# Fitting a helical minibinder to a CdiA-CT RNase A domain

How can a small helical protein grip a surface where oily side chains lie among histidines, serines and arginines? It has to cover the nonpolar patches without leaving buried polar groups short of partners. That is the problem posed by this target, a bacterial CdiA-CT RNase A domain-containing protein from Streptomyces.

Target sequence: MVGSHVVDKHVGKTDEQLEQQLRDRQIVRPNGIRPEAISSFENLADAQRYTQAALDEPSNQRKIGNWLAGNPGPNSSRSLLLTTNDTVGRSWDRGDTAARDVTKVWVVLRPNPGSTPPFVVLTSLPTDKTQHPLRTL

Starting binder, 78 residues with three helices: MSDEEEEEDLAIKVYYIGQVNPDGELAQRVARAFLEFEKNKDRMSPAERRRALRRIRRLYNAALADYLEEEARRAARQ

In silico complex, binder last:
Amino acid sequence: MVGSHVVDKHVGKTDEQLEQQLRDRQIVRPNGIRPEAISSFENLADAQRYTQAALDEPSNQRKIGNWLAGNPGPNSSRSLLLTTNDTVGRSWDRGDTAARDVTKVWVVLRPNPGSTPPFVVLTSLPTDKTQHPLRTL
Amino acid sequence: MSDEEEEEDLAIKVYYIGQVNPDGELAQRVARAFLEFEKNKDRMSPAERRRALRRIRRLYNAALADYLEEEARRAARQ
């Protein structure tokens, strides 16, 4: 279900690793693009469980169904949000001095026609959906 | 989808493409366009916001296509 991008970037990161990833993204580049937050599920089992929960949520199932019914092209993608009553992971927001617990999951899908299900997960990450994901310096 | 949902949908997509392809020209263009939209959206009419979001979505779709093609070429060289 979750692919190597999710595992590499959003699974099992310590608070120190989250901060380091934000620090690594502080280096000035001509384009100035920097993430506002880096987040991680505690482990792979949680990443898979919460991603599946986001897919299974009834309103997200309707969003997926409507999206696929439009025969989306290969450049299409669909985002989903799951709100839970749990801590699903931790996020370090740029400018903060510590990571914090978050309770929501963002998931992005792309079409994969001919497969079951006919999509793949591009990314999944814990969030509060409270800050812009990118910032110029 | 409401305008707010469209904006949130696009925000995570722009984050994704910037994370996997930070040096890509199209990824940089869509990120700049989205950040400029964020700075100006309170001064835009609803119609202006919808037009800006459609333009940003088209840029994102192009950036994703560009990234996926490059990934396919990398895989074929192995």

All structures and effects on binding described here are computed predictions, not laboratory measurements. Each candidate adds mutations to the working design, the best binder so far, and is compared with it.

## Candidate 1

What does Y16L + R32H do to the starting design?

Result: It is predicted to bind far worse. Binder Tyr16, on helix 1, rests against target His5, Leu122 and Thr123, while binder Arg32 only grazes target Asn31. Loss of the aromatic ring is the likelier cause, but the mutations come together and the variant cannot be placed reliably.

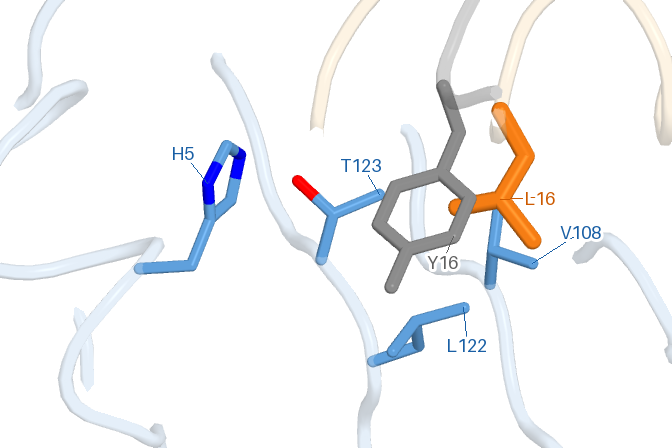
Y16L near target His5, Val108, Leu122 and Thr123, with the old side chain gray, the new one orange and target residues blue. Only one of the repeated predictions is pictured each time, with dashes for its possible hydrogen bonds; the discussion ignores those that don't recur across predictions.

## Candidate 2

Is there room for the larger side chains of V14W + A65Q?

Result: The modelled interface deteriorates sharply. Binder Ala65 sits against target Asn75, and binder Val14 has no lasting target contact. Either replacement might crowd its neighbors, though no dependable complex emerges to show this.

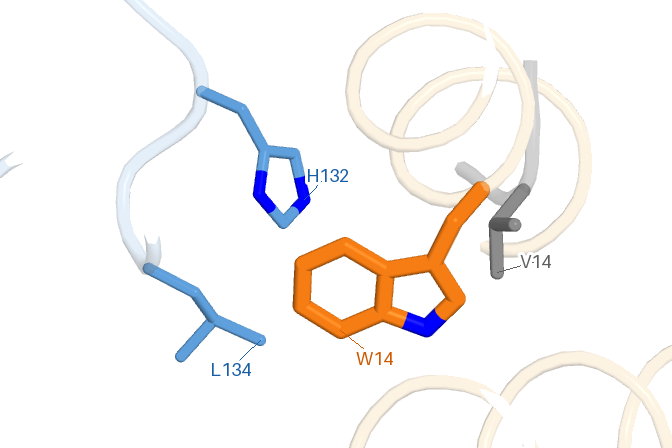
V14W beside target His132 and Leu134.

## Candidate 3

How does replacing two leucines, L35E + L68M, fare?

Result: The candidate is less likely to bind, by the model. Binder Leu35 brushes target Arg135 and Thr136, and binder Leu68 leans on target Arg110. The new residues have no trustworthy placement, so the contacts cannot assign blame.

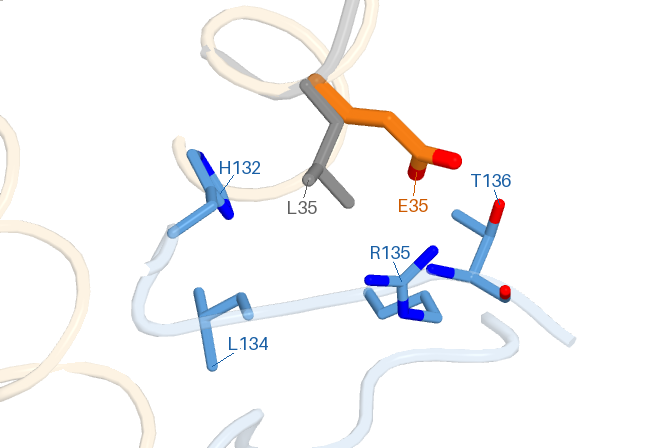
L35E, overlaid on the earlier design's pose, near target His132, Leu134, Arg135 and Thr136.

## Candidate 4

What follows when K39S + L64Q introduces uncharged polar side chains?

Result: The pair is predicted to be deleterious. Binder Lys39 has no regular partner on the target, whereas binder Leu64, on helix 3, meets target Asn75. Glutamine may pack less well there, but the variant's position is too uncertain to tell.

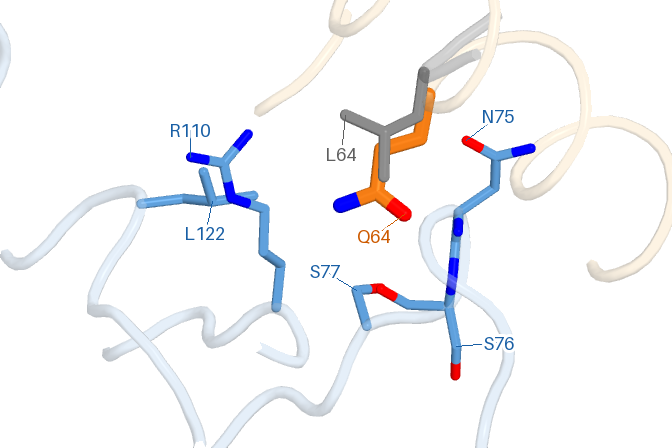
L64Q among target Asn75, Ser76, Ser77, Arg110 and Leu122.

## Candidate 5

And if position 64 stays nonpolar, in F34T + L64M?

Result: Predicted binding is far worse. No convincing complex shows whether methionine inherits the contact with target Asn75. Binder Phe34 does not steadily touch the target, but it may support the binder's own fold in a way that threonine cannot.

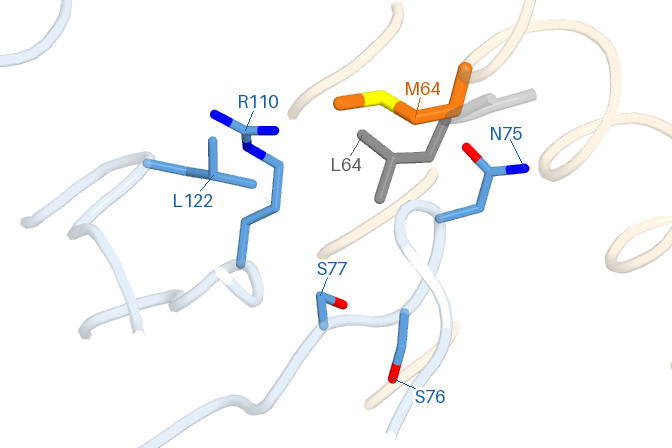
L64M among target Asn75, Ser76, Ser77, Arg110 and Leu122.

## Candidate 6

What does a single charge reversal, E5K, bring?

Result: By the model, binding becomes much less likely. Binder Glu5 has no persistent target contact and the variant has no reliable pose, so contacts do not explain this. One possibility is that added positive charge suits a site rich in arginine and lysine poorly.

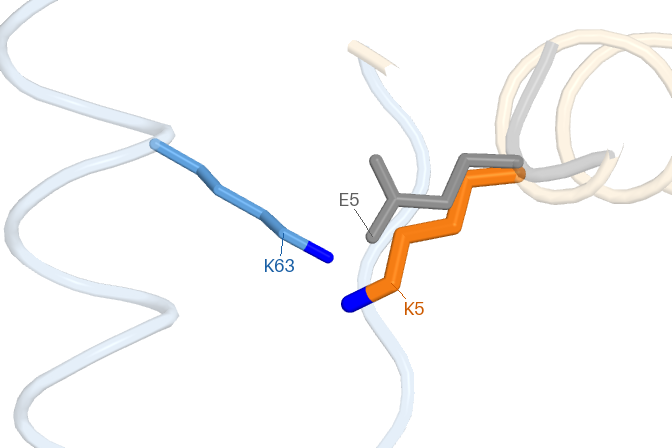
E5K, overlaid on the earlier design's pose, near target Lys63.

## Candidate 7

How does A11E + E38L fare, moving a negative charge from helix 2 to helix 1?

Result: It is predicted to bind worse. Neither original residue consistently touches the target, and the variant's placement is unclear, leaving the cause open.

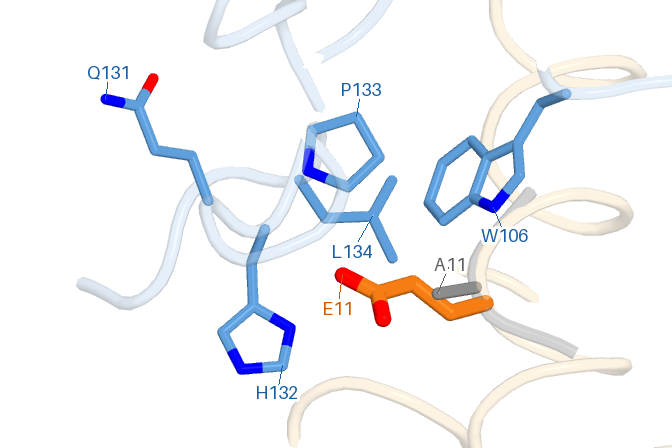
A11E near target Trp106, Gln131, His132, Pro133 and Leu134.

## Candidate 8

What happens when M1W + Y16I adds one aromatic residue and removes another?

Result: The modelled interface deteriorates. Binder Met1 only skims target Arg78, while binder Tyr16 covers target His5, Leu122 and Thr123. As with leucine at position 16, no credible pose remains, hinting that a branched aliphatic group is a poor substitute for the ring.

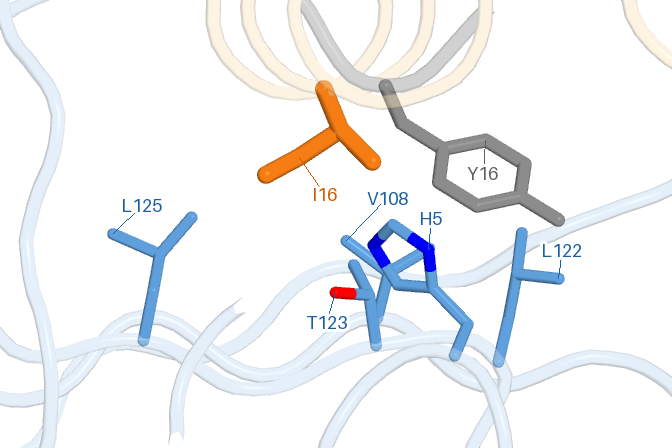
Y16I facing target His5, Val108, Leu122, Thr123 and Leu125.

## Candidate 9

The working design is still the starting sequence. What does trimming it with V20A do?

Result: It is predicted to bind far better, and V20A enters the working design. Binder Val20 presses on target His5, which alanine hardly reaches. Neighboring binder Gln19 leaves target His5 and Lys9 and hydrogen bonds to target Arg25. Binder Val14 now meets target Leu134, and binder Leu64 meets target Leu122. The smaller side chain probably lets the helices settle into a closer fit.

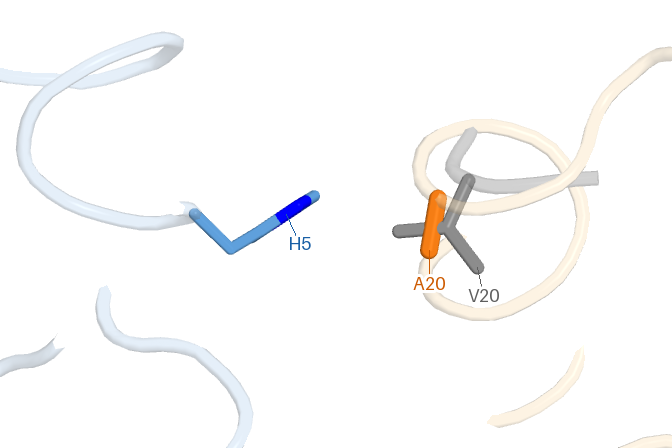
V20A beside target His5.

## Candidate 10

What about trimming elsewhere, with A31G + L64A?

Result: This is predicted to be strongly deleterious. Binder Ala31 lies against target Ile33, and binder Leu64 spans target Asn75 and Leu122. Shortening them plausibly removes useful packing, and glycine can also loosen a helix, although the new complex is too uncertain to inspect.

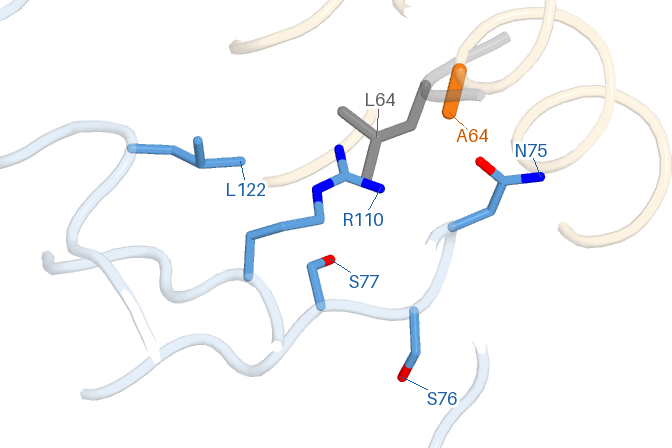
L64A among target Asn75, Ser76, Ser77, Arg110 and Leu122.

## Candidate 11

How does the working design respond to V14Q + E38R?

Result: It becomes far less likely to bind, by the model. In the working design, binder Val14 touches target Leu134 and binder Glu38 hydrogen bonds to target His132. A polar amide and a reversed charge could disturb these interactions, but the variant finds no dependable position.

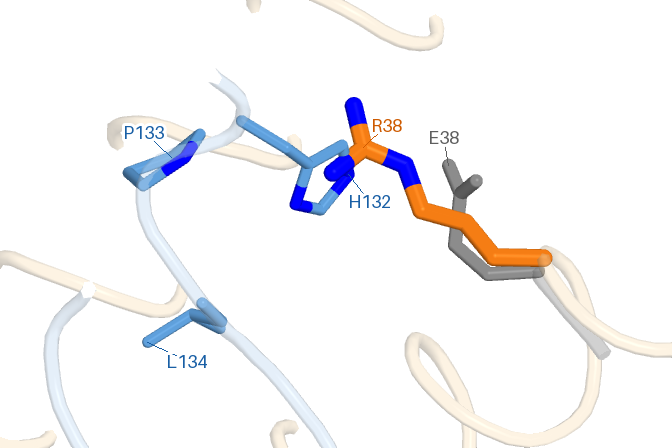
E38R, overlaid on the earlier design's pose, near target His132, Pro133 and Leu134.

## Candidate 12

What do two phenylalanines, E8F + Y16F, offer?

Result: The modelled interface deteriorates greatly. Binder position 8 trades its salt bridge with target Lys129 for packing against target Trp106, Thr130 and Gln131. Binder Phe16 keeps the tyrosine's packing partners. Elsewhere, binder Asp9 loses its hydrogen bond to the backbone of target Ser79, and binder Ala11 and Ile12 part from target Pro133 and Val108, respectively. The ring at position 8 may displace helix 1, though the missing hydroxyl could also matter.

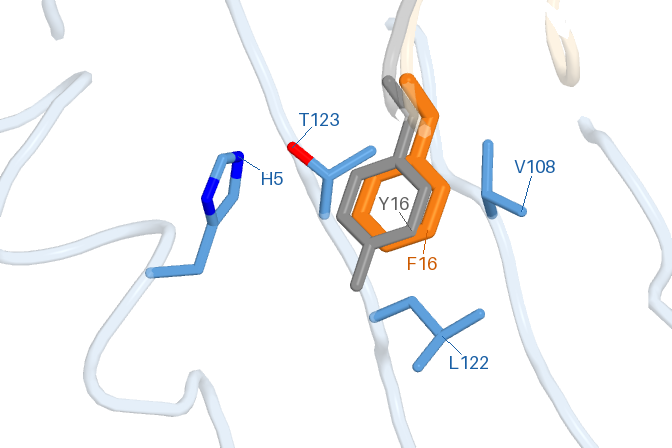
Y16F facing target His5, Val108, Leu122 and Thr123.

## Candidate 13

What if E8Q + G18I removes a charge and adds a branched side chain?

Result: The pair is predicted to be beneficial, and both mutations are kept. Binder Gln8 gives up the salt bridge to target Lys129 and only grazes the surface. Binder Ile18 reaches target Pro35 and Leu134, where glycine had no steady contact. Binder Tyr15 gains target Trp106, while binder Gln19 loses its bond to target Arg25, among other shifts. New nonpolar packing may outweigh the losses, but neither mutation is tested alone.

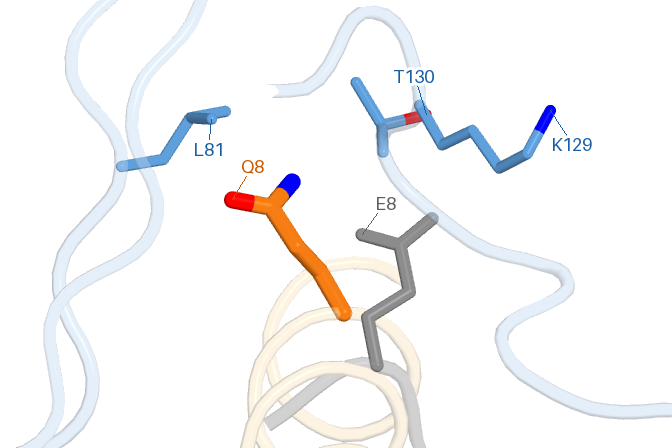
E8Q near target Leu81, Lys129 and Thr130.

## Candidate 14

Where does A11V + E25Y lead?

Result: Predicted binding is about the same, so the working design stands. Binder position 11 switches from target Pro133 to target Trp106. Binder Glu25 forms a salt bridge with target Arg29, whereas tyrosine finds no steady partner. A gain and a loss may cancel, or both may be unimportant.

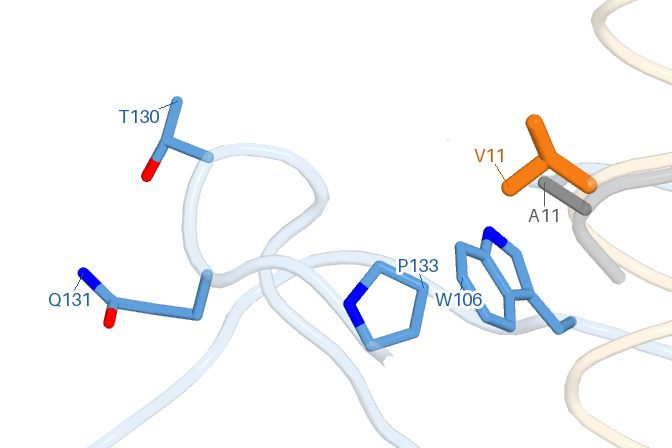
A11V near target Trp106, Thr130, Gln131 and Pro133.

## Candidate 15

What comes of lengthening one side chain and shortening another, A11M + K13T?

Result: The modelled interface improves greatly, and both mutations carry forward. Binder Met11 spans target Trp106 and Pro133, where alanine reached only the proline. Binder Lys13 lay along target Ser77, Arg78 and Ser79 and bonded to the Ser77 backbone; threonine makes only glancing contact. Binder Asp9 gains a salt bridge with target Lys63, though binder Leu68 leaves target Arg110. Fuller packing, less positive charge beside target Arg78, or both could explain the gain.

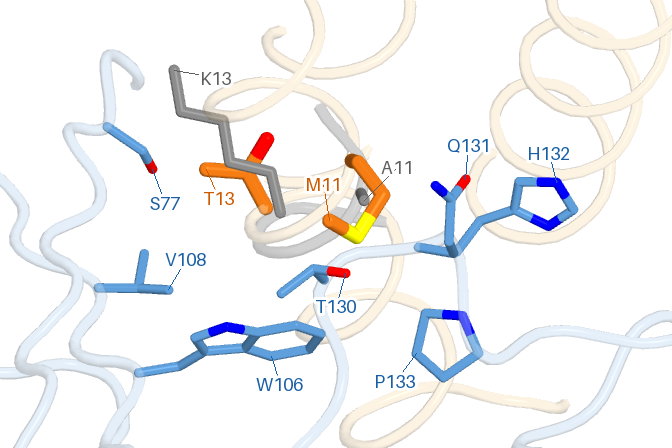
A11M + K13T with target Ser77, Trp106, Val108 and Pro133.

## Candidate 16

How do a lysine and an aromatic ring, Q8K + L64F, suit the site?

Result: The candidate is predicted to bind far worse. Binder position 8 scarcely touches the target either way. Binder Phe64 keeps target Leu122 but exchanges target Asn75 for Arg110, and binder Ala65 also loses that asparagine. The ring may shift helix 3, and the added positive charge may contribute.

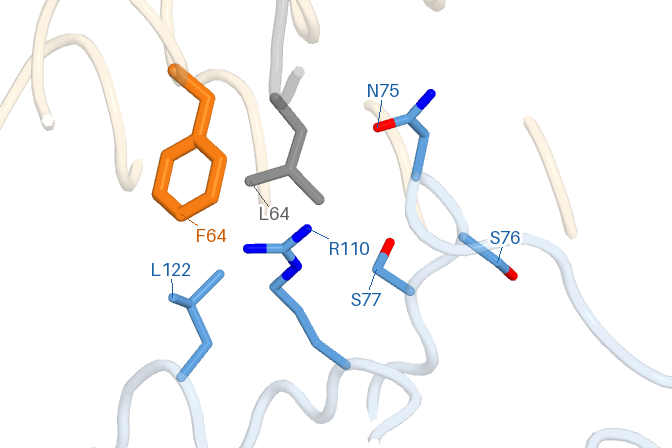
L64F among target Asn75, Ser76, Ser77, Arg110 and Leu122.

## Candidate 17

What does E25R + E38D change on helix 2?

Result: It is predicted to be neutral and is not adopted. Neither glutamate holds a steady target contact in the current working design, nor does the new arginine. Binder Asp38 hydrogen bonds to target His132, while the backbone of binder Gln19 loses a bond to target Arg25. Added positive charge is apparently tolerable in this combination.

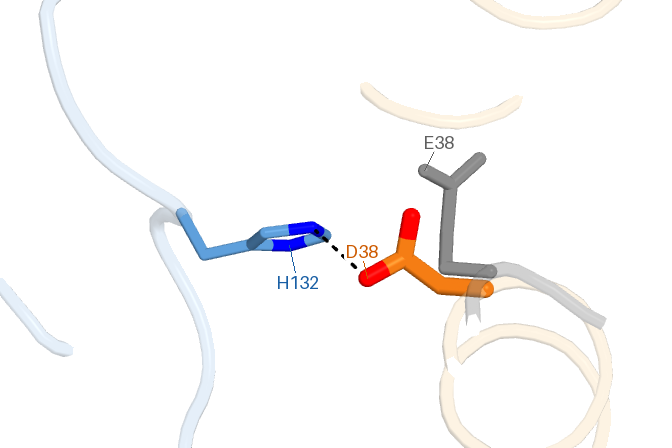
E38D beside target His132.

## Candidate 18

What is the effect of removing one carbon with I12V?

Result: The modelled interface is essentially unchanged, and isoleucine stays. Either binder residue nestles against target Ser79 and Trp106, suggesting that the extra carbon adds little.

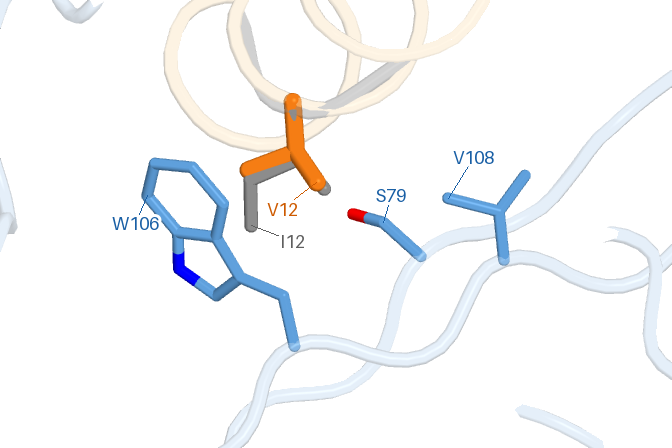
I12V near target Ser79, Trp106 and Val108.

## What this target wants

The best design overall is candidate 15, which carries E8Q + A11M + K13T + G18I + V20A. It is predicted to bind far better than the start, with a confidently modelled interface.

Final sequence: MSDEEEEQDLMITVYYIIQANPDGELAQRVARAFLEFEKNKDRMSPAERRRALRRIRRLYNAALADYLEEEARRAARQ

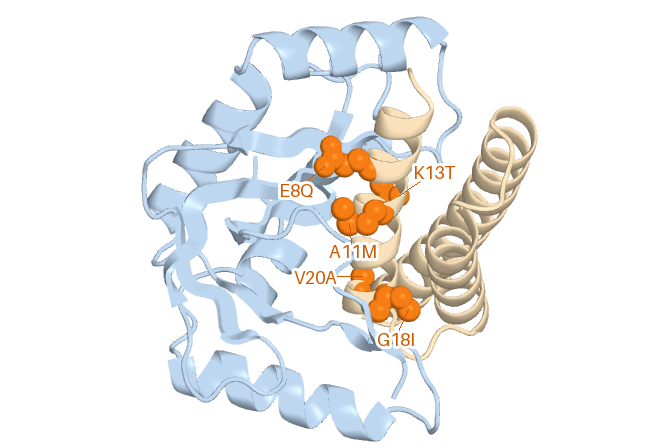
The final complex, with the target pale blue, the binder pale orange and side chains that differ from the start as orange spheres.

The predictions favor a largely nonpolar face on helix 1. Binder Met11, Ile12 and Tyr15 gather around target Trp106, with valine serving about as well at position 12. Binder Tyr15 and Ile18 cover target Pro35 and Leu134, and binder Tyr16 lies over target His5, Val108, Leu122 and Thr123. Position 20 is better as alanine than valine, the only gain traced to a single mutation.

Polar groups border this face. Binder Asp9 pairs with target Lys63 and Arg78 and hydrogen bonds to target Ser79, while binder Gln19 bonds to target His10 and Arg25. The favored design has uncharged polar residues at positions 8 and 13. On the other helices, binder Gln28, Ala31, Arg32 and Leu35 surround target Ile33, binder Tyr60 bonds to target Ser77, and binder Leu64 rests on target Asn75 and Leu122.

The predictions argue against lysine at binder position 5 and against replacing binder Tyr16 or Leu64, although those replacements always come with a second mutation. They also advise care with residues that make no steady target contact, since changing even these can greatly weaken predicted binding.